# Reading a nanobody interface on the HigB toxin

The surface this nanobody covers on HigB, a toxin-antitoxin system toxin from Pseudomonadota, has two parts. One is a helical face running from basic residues to acidic ones, and the other is a mostly nonpolar stretch around a proline-glycine loop.

Target sequence: MILNFKNKDLRDFFQTGKSSKIAPDLQKRIMGRLDVLDQINNLAELKSVPGFKFHSLNGFDPTRYTIHVNGPWCITFEFSEGDVAQVDLEQYH

Starting nanobody: EVQLVESGGGLVQPGGSLTLSCAASGSIYSIDVMAWYRQAPGKKRELVAEISSDGSTYYMDSVKGRFTISRDNAKNSVYLQMNSLRAEDTAVYYCAAFIFVIGGRAGVHWGQGTLVTVSS

The two are predicted to dock like this:
């Protein structure tokens, strides 16, 4: 389950379904990805989702993970014992 | 409710060809990425190929040049043309798609699988 967000605009979008801060062409994919993150019990569930390109990111403690949205845009997060935390929307190179 | 149904599996000799088909039906608003996975006995499930809604494709290295993924958005269908089949391609092939459901949450949906056997 998603416990919290690093990105306030992303949190508000998840809670309301509306945003003036998130590009309209990303909004449907972002909400669909957040819905999946809210429902997972373990990280293995993300390895077989078409288009997610799920993997870990180097250099973070605790470990951060990423799933692809579109172009350079990714959703990043931490995971522990079924819970998702510190959810962010990032450009990733 | 959404359902994915695969077809086209069977027994084929090495060097042969098969075409797999998968059709999605039900309360579908739109379909994002569609993909084919496979699982051989005693092995982990692996991504074979995927195709996004804009037509962009990805293939695992061992099937590049032999397999072609395509989709027909009007029919909510994805296809896998498999040429130059080898014994190592023997597996149950699964269709998967990330689907935005009418009146429900978006998520991944799986077919039941279709068996491909490559044997002389």

All structures and outcomes here come from model predictions rather than experiments. Residues are numbered sequentially along each chain, with no antibody numbering scheme. Each candidate is built from and compared with the template, meaning the best design so far, and mutations are always in the binder.

## 1. V33->T and S53->D

With V33->T in CDR1 and S53->D in CDR2, the candidate ranks far higher than the starting design. The start has no reliable placement on HigB, whereas binder T33 now rests against target P50 and G51, and binder D53 forms a salt bridge with target R29. Engaging both loop and helix plausibly settles the orientation, though this pair cannot apportion the credit. Both mutations enter the template.

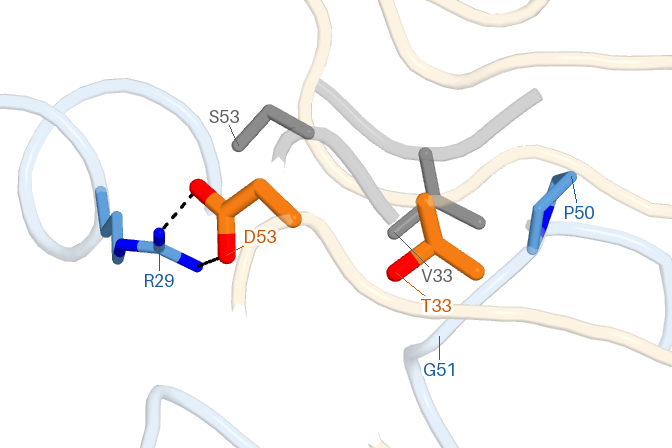
V33->T and S53->D beside target R29, P50 and G51, with old side chains in gray, new ones in orange and target residues in blue. Throughout, dashed lines are the polar contacts of just the one model drawn; the text counts only contacts that most of the models share.

## 2. D54->G

D54->G in CDR2 is predicted to improve binding. The aspartate only grazes target N70, and the glycine makes no persistent contact. Removing an unpaired charge next to binder D53 may help, as may glycine's backbone freedom, but the contacts do not establish either reason. G54 is carried forward.

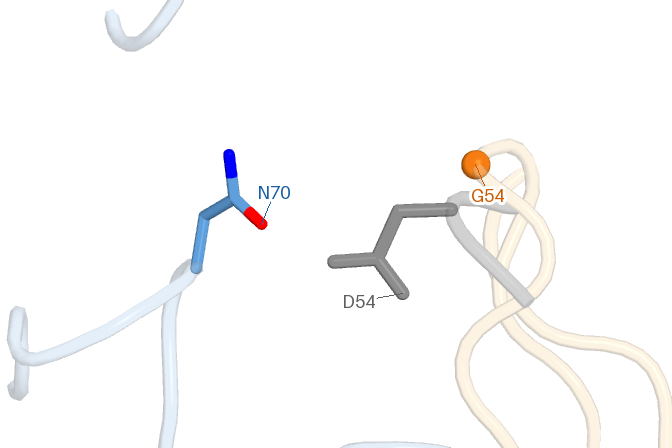
D54->G shown with target N70.

## 3. D32->Y and D53->A

Combining D32->Y in CDR1 with D53->A greatly underperforms in silico. In the template, binder D32 pairs with target R29 and R33, and binder D53 also pairs with R29. Neither replacement carries a charge, and the candidate cannot be placed with confidence. Lost charge complementarity is the likely cause, and the template stays as it is.

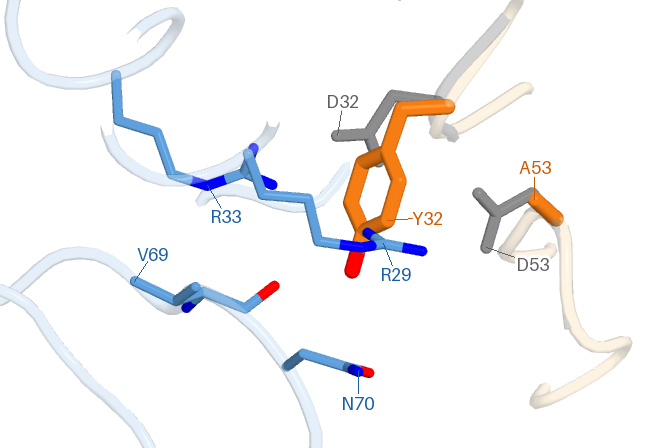
D32->Y and D53->A laid onto the template's pose, near target R29, R33, V69 and N70.

## 4. E50->D and F98->W

E50->D in CDR2 plus F98->W in CDR3 is computed to be strongly unfavorable. Binder E50 normally hydrogen bonds to the backbone of target G51, while binder F98 lies against target G32, V36, V49 and F52. Aspartate may be too short and tryptophan too bulky, but no dependable complex emerges to check either idea. Neither is kept.

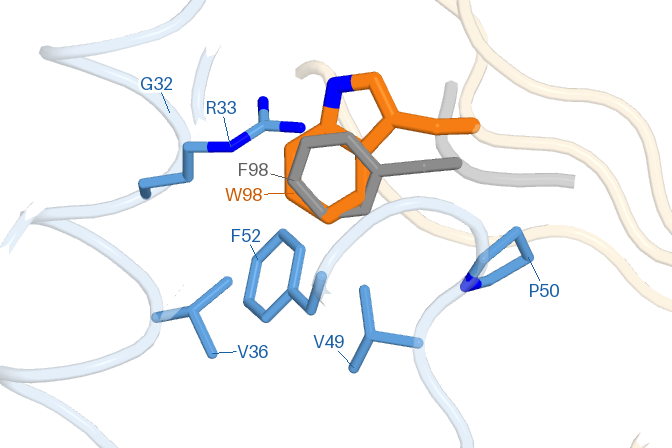
F98->W among target G32, R33, V36, V49, P50 and F52.

## 5. E50->S and D53->W

The candidate carrying E50->S and D53->W ranks far lower and is dropped. Its binding mode is unresolved. Serine probably cannot reach the backbone of target G51 as glutamate does, and tryptophan cannot reproduce the salt bridge to target R29. Either loss could account for the result.

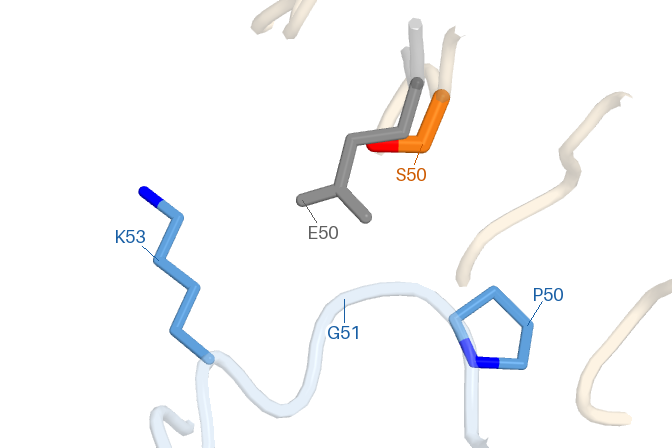
E50->S next to target P50, G51 and K53.

## 6. D32->Y and F98->L

Together, D32->Y and F98->L are expected to give a much weaker binder. Tyrosine removes the charge facing target R29 and R33, while leucine shrinks the side chain lying on the hydrophobic patch around target V36 and F52. With no trustworthy pose and both mutations made at once, their effects cannot be separated. The template is unchanged.

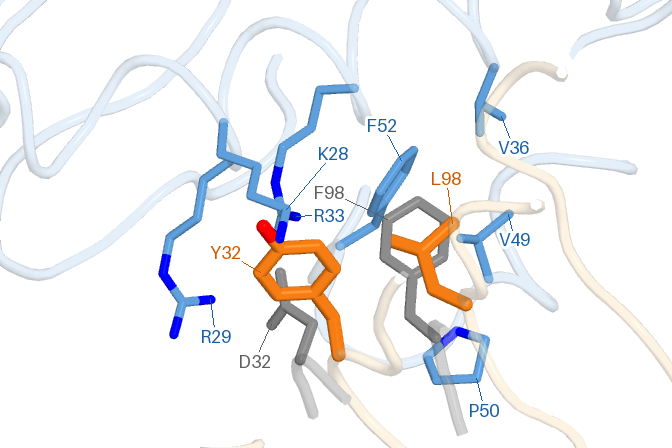
F98->L and D32->Y with target residues including R29, R33, V36 and F52.

## 7. F98->D and F100->Q

The CDR3 pair F98->D and F100->Q is predicted to impair binding severely. The template's phenylalanines cover the target's hydrophobic patch and K28, respectively, and with polar replacements the nanobody finds no convincing position. Burying a carboxylate against nonpolar residues is usually costly, although the glutamine may contribute too. Both are discarded.

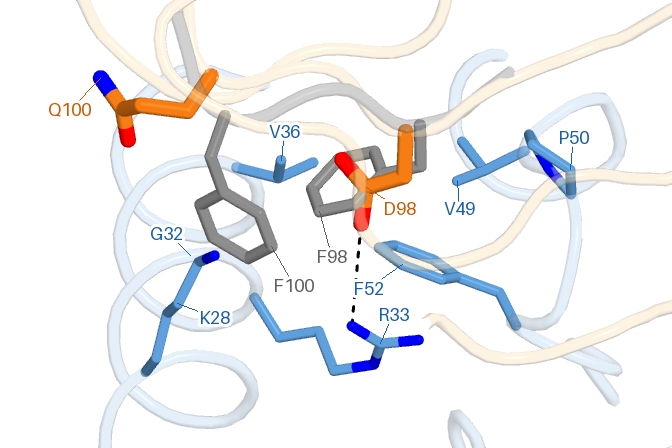
F98->D and F100->Q facing target K28, G32, V36, V49 and F52.

## 8. F98->N

On its own, F98->N ranks lower than the template. Phenylalanine's packing gives way to glancing contact with target R33, V36, P50 and F52. Elsewhere, binder R105 gains salt bridges to target D35 and D38 and leans against D38. Those gains apparently do not offset placing a polar amide at a greasy patch, so N98 is not adopted.

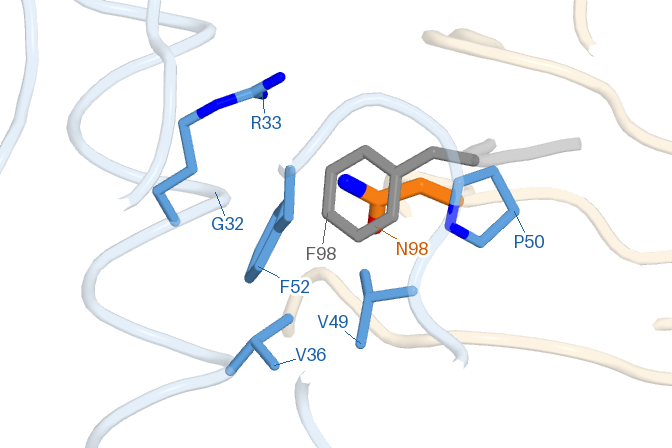
F98->N surrounded by target G32, R33, V36, V49, P50 and F52.

## 9. D32->S

D32->S underperforms by a wide margin in silico. Serine cannot form the aspartate's salt bridges with target R29 and R33, and the predicted placement becomes unreliable. This mutation isolates binder position 32: since even a small polar residue fares badly, the missing charge is a likelier problem than bulk, which also fits the earlier tyrosine candidates. D32 stays.

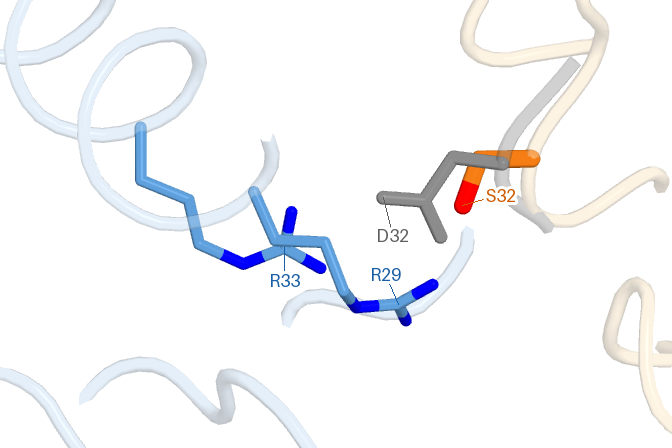
D32->S opposite target R29 and R33.

## 10. F100->K

F100->K is computed to be unfavorable. The phenylalanine lies along target K28, whereas the lysine holds no stable contact. Binder Y29 also loses its packing against K28, and binder S30 loses its hydrogen bond to it. Putting a positive charge near a target lysine may unsettle this whole corner of the interface. The template keeps F100.

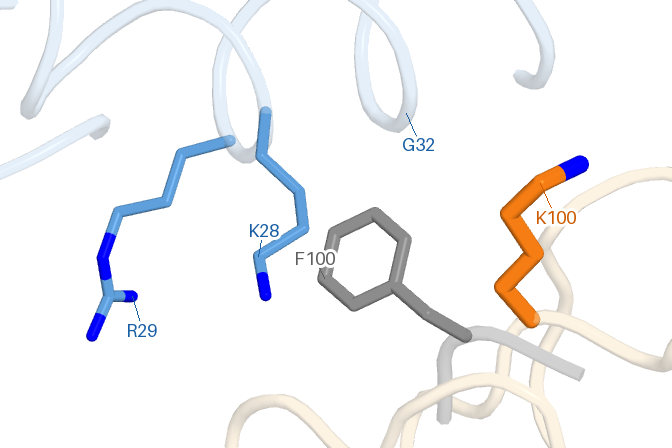
F100->K near target K28, R29 and G32.

## 11. F98->L and V101->L

With F98->L and V101->L in CDR3, the candidate outperforms the template in silico and replaces it. Binder L98 only brushes target R33, V36, P50 and F52, and binder position 101 has no lasting contact before or after. Binder R105 now settles against target D38 and forms salt bridges with D35 and D38, while binder Y29 loses its packing on target K28.

The same R105 contacts appear with N98, which suggests that a smaller residue at 98 lets CDR3 shift toward the acidic patch. Leucine may allow that while remaining nonpolar. Neither mutation is tested alone, however, so the credit belongs to the pair.

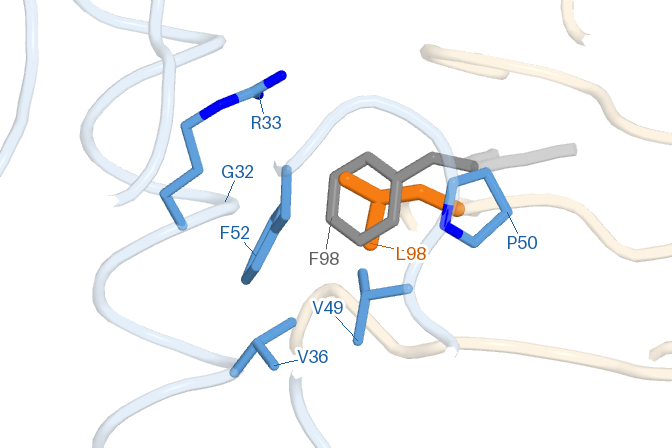
F98->L shown against target G32, R33, V36, V49, P50 and F52.

## 12. S52->F and A97->L

S52->F in CDR2 with A97->L in CDR3 ranks far lower. Binder position 52 trades a faint contact with target R29 for packing on target G51, position 97 still just skims target P50, and binder A96 gains packing on P50. These contacts do not explain the drop, though the larger side chains might crowd the binder's own loops. Neither is retained.

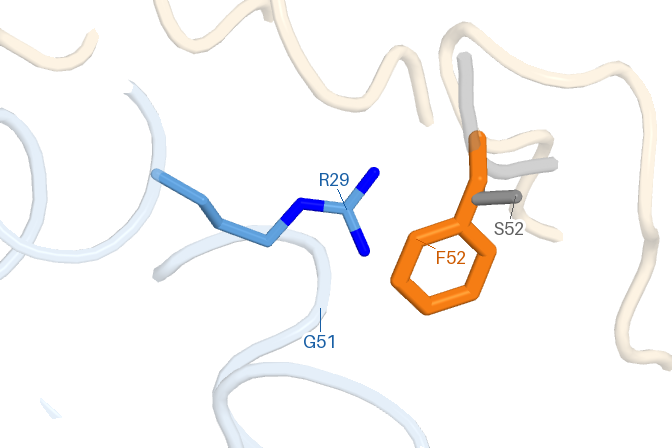
S52->F with target R29 and G51.

## 13. T33->V

Restoring the starting residue through T33->V is predicted to impair binding sharply. Valine sits on target P50 and G51 just as threonine does. Binder V108 loses its packing on target P50, while binder A106 gains packing on target D35.

Threonine and valine are nearly the same shape, so the hydroxyl seems to matter, although the contacts do not show how. This comparison supports T33 independently of D53, and T33 remains in the template.

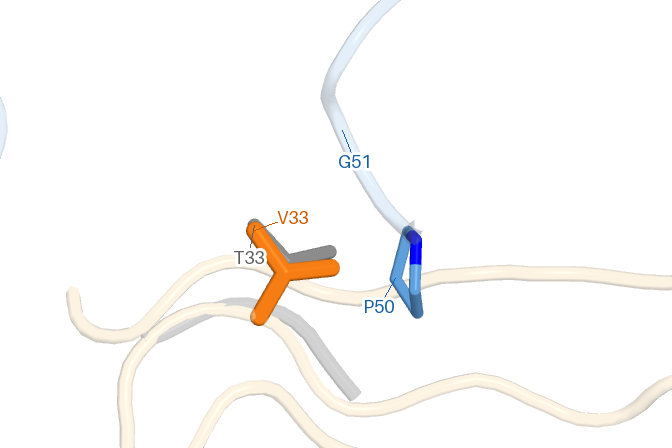
T33->V beside target P50 and G51.

## 14. D53->Q and R105->Y

A nanobody with D53->Q and R105->Y is expected to be a far weaker binder. Glutamine gives up the salt bridge to target R29, and tyrosine replaces the arginine's ion pairs with target D35 and D38 with a light touch on D35. Binder A106 also loses its backbone hydrogen bond to target Q39.

Binder Y29 regains packing on target K28, and binder D32 regains a salt bridge to target R29. That seems too little to make up for neutralizing charges that face both ends of the helical surface, and the template stands.

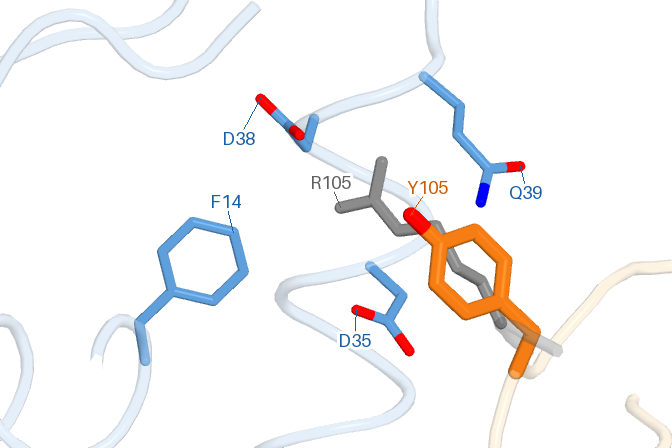
R105->Y near target F14, D35, D38 and Q39.

## 15. R105->G and A106->D

The adjacent mutations R105->G and A106->D are computed to be highly unfavorable. In the template, binder R105 pairs with target D35 and D38, while binder A106 tucks against target G32 and makes backbone hydrogen bonds with D35 and Q39. The candidate has no well-defined pose. Removing a positive charge and adding a negative one probably turns attraction into repulsion here, and both mutations are dropped.

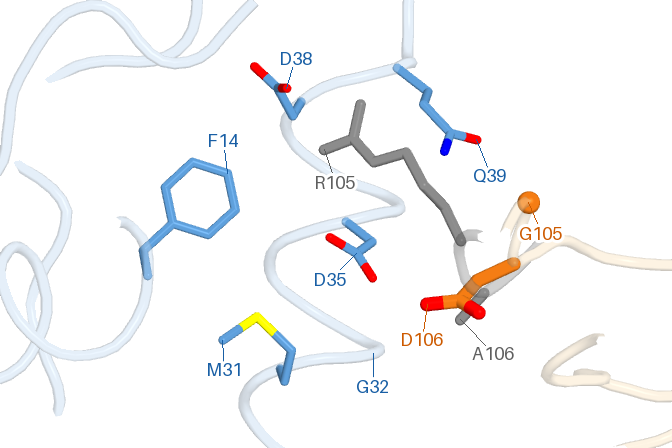
A106->D and R105->G with target residues including G32, D35, D38 and Q39.

## 16. A35->K and D53->Y

Pairing A35->K in CDR1 with D53->Y heavily underperforms in silico. Binder A35 fits against target P50, where a long, charged lysine may have no room, and tyrosine removes the acidic partner of target R29. No reliable arrangement is predicted, so both explanations remain inferences. The template is kept.

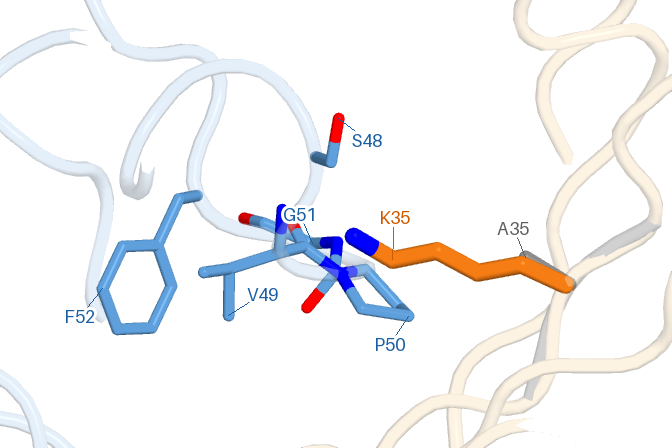
A35->K laid onto the template's pose, beside target S48, V49, P50, G51 and F52.

## 17. S30->D and A97->K

Introducing S30->D in CDR1 and A97->K gives a candidate that ranks much lower. Binder S30 hydrogen bonds to target K28 in the template, and binder A97 lightly contacts target P50. An aspartate near a lysine looks chemically reasonable, which casts suspicion on fitting K97 at the base of CDR3. Still, the pose is uncertain and neither mutation is isolated. Neither goes forward.

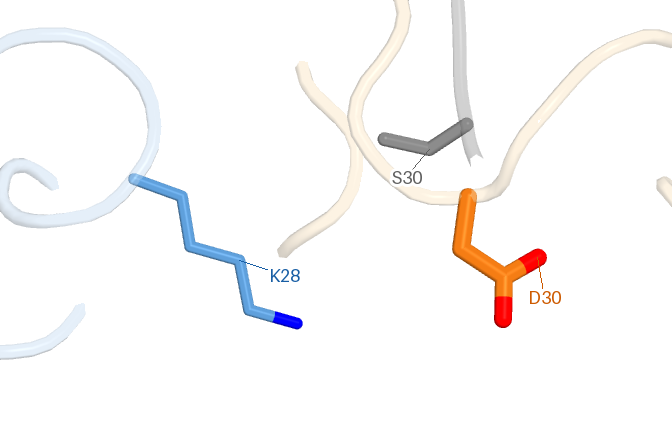
S30->D next to target K28.

## 18. L98->Y

L98->Y is predicted to impair binding greatly. Leucine makes only light contact with target R33, V36, P50 and F52, yet tyrosine leaves the nanobody without a credible placement. Because phenylalanine is accommodated in earlier templates, an aromatic ring alone is unlikely to be the whole problem. The hydroxyl's extra length and polarity may suit this patch poorly, and L98 stays.

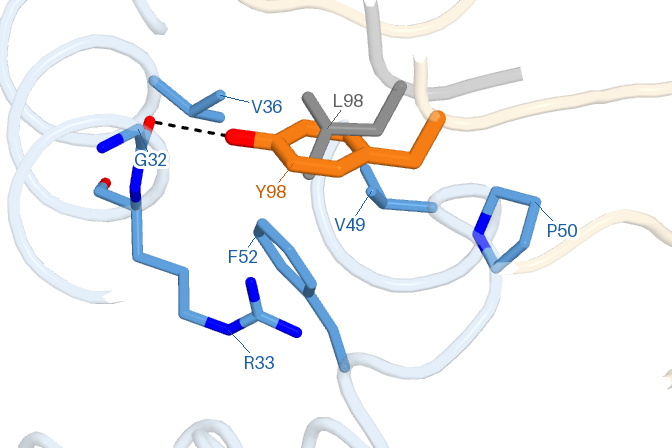
L98->Y among target G32, R33, V36, V49, P50 and F52.

## What HigB wants from a binder

The best design overall is candidate 11, which carries V33->T, S53->D, D54->G, F98->L and V101->L. It ranks far higher than the start, and its predicted interface is moderately confident.

Final sequence: EVQLVESGGGLVQPGGSLTLSCAASGSIYSIDTMAWYRQAPGKKRELVAEISDGGSTYYMDSVKGRFTISRDNAKNSVYLQMNSLRAEDTAVYYCAALIFLIGGRAGVHWGQGTLVTVSS

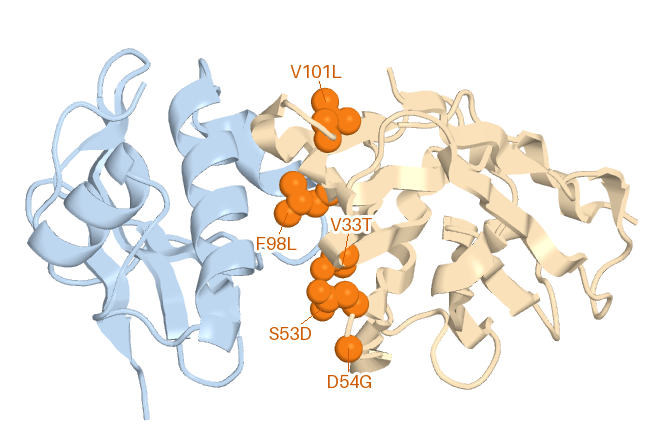
The final complex, with HigB in pale blue, the nanobody in pale orange and the side chains that differ from the start as orange spheres.

Along the helix, the predictions favor matched charges: binder D32 and D53 opposite target R33 and R29, and binder R105 opposite target D35 and D38. The evidence is cleanest for D32, since the others change only in pairs. They also favor a hydrophobic F100 against target K28 and G32. Binder S30 hydrogen bonds to target K28, and a small A106 makes backbone hydrogen bonds with target D35 and Q39.

Around the target loop, the favored design places compact T33 and A35 against target P50, with binder E50 reaching the backbone of target G51. Binder V108 covers target V49 and P50, and framework residues Y37, R45 and W110 meet target S48, although no candidate tests V108 or these framework positions. Binder position 98 appears to suit a moderately sized nonpolar residue, with leucine favored alongside L101, and glycine is preferred to aspartate at 54.

The predictions argue against removing the paired charges, replacing T33 with valine, putting lysine at 100, or placing polar or oversized side chains at 98. Larger residues at binder positions 35, 52 and 97 and shorter ones at 50 also look risky, though that evidence comes only from combined mutations.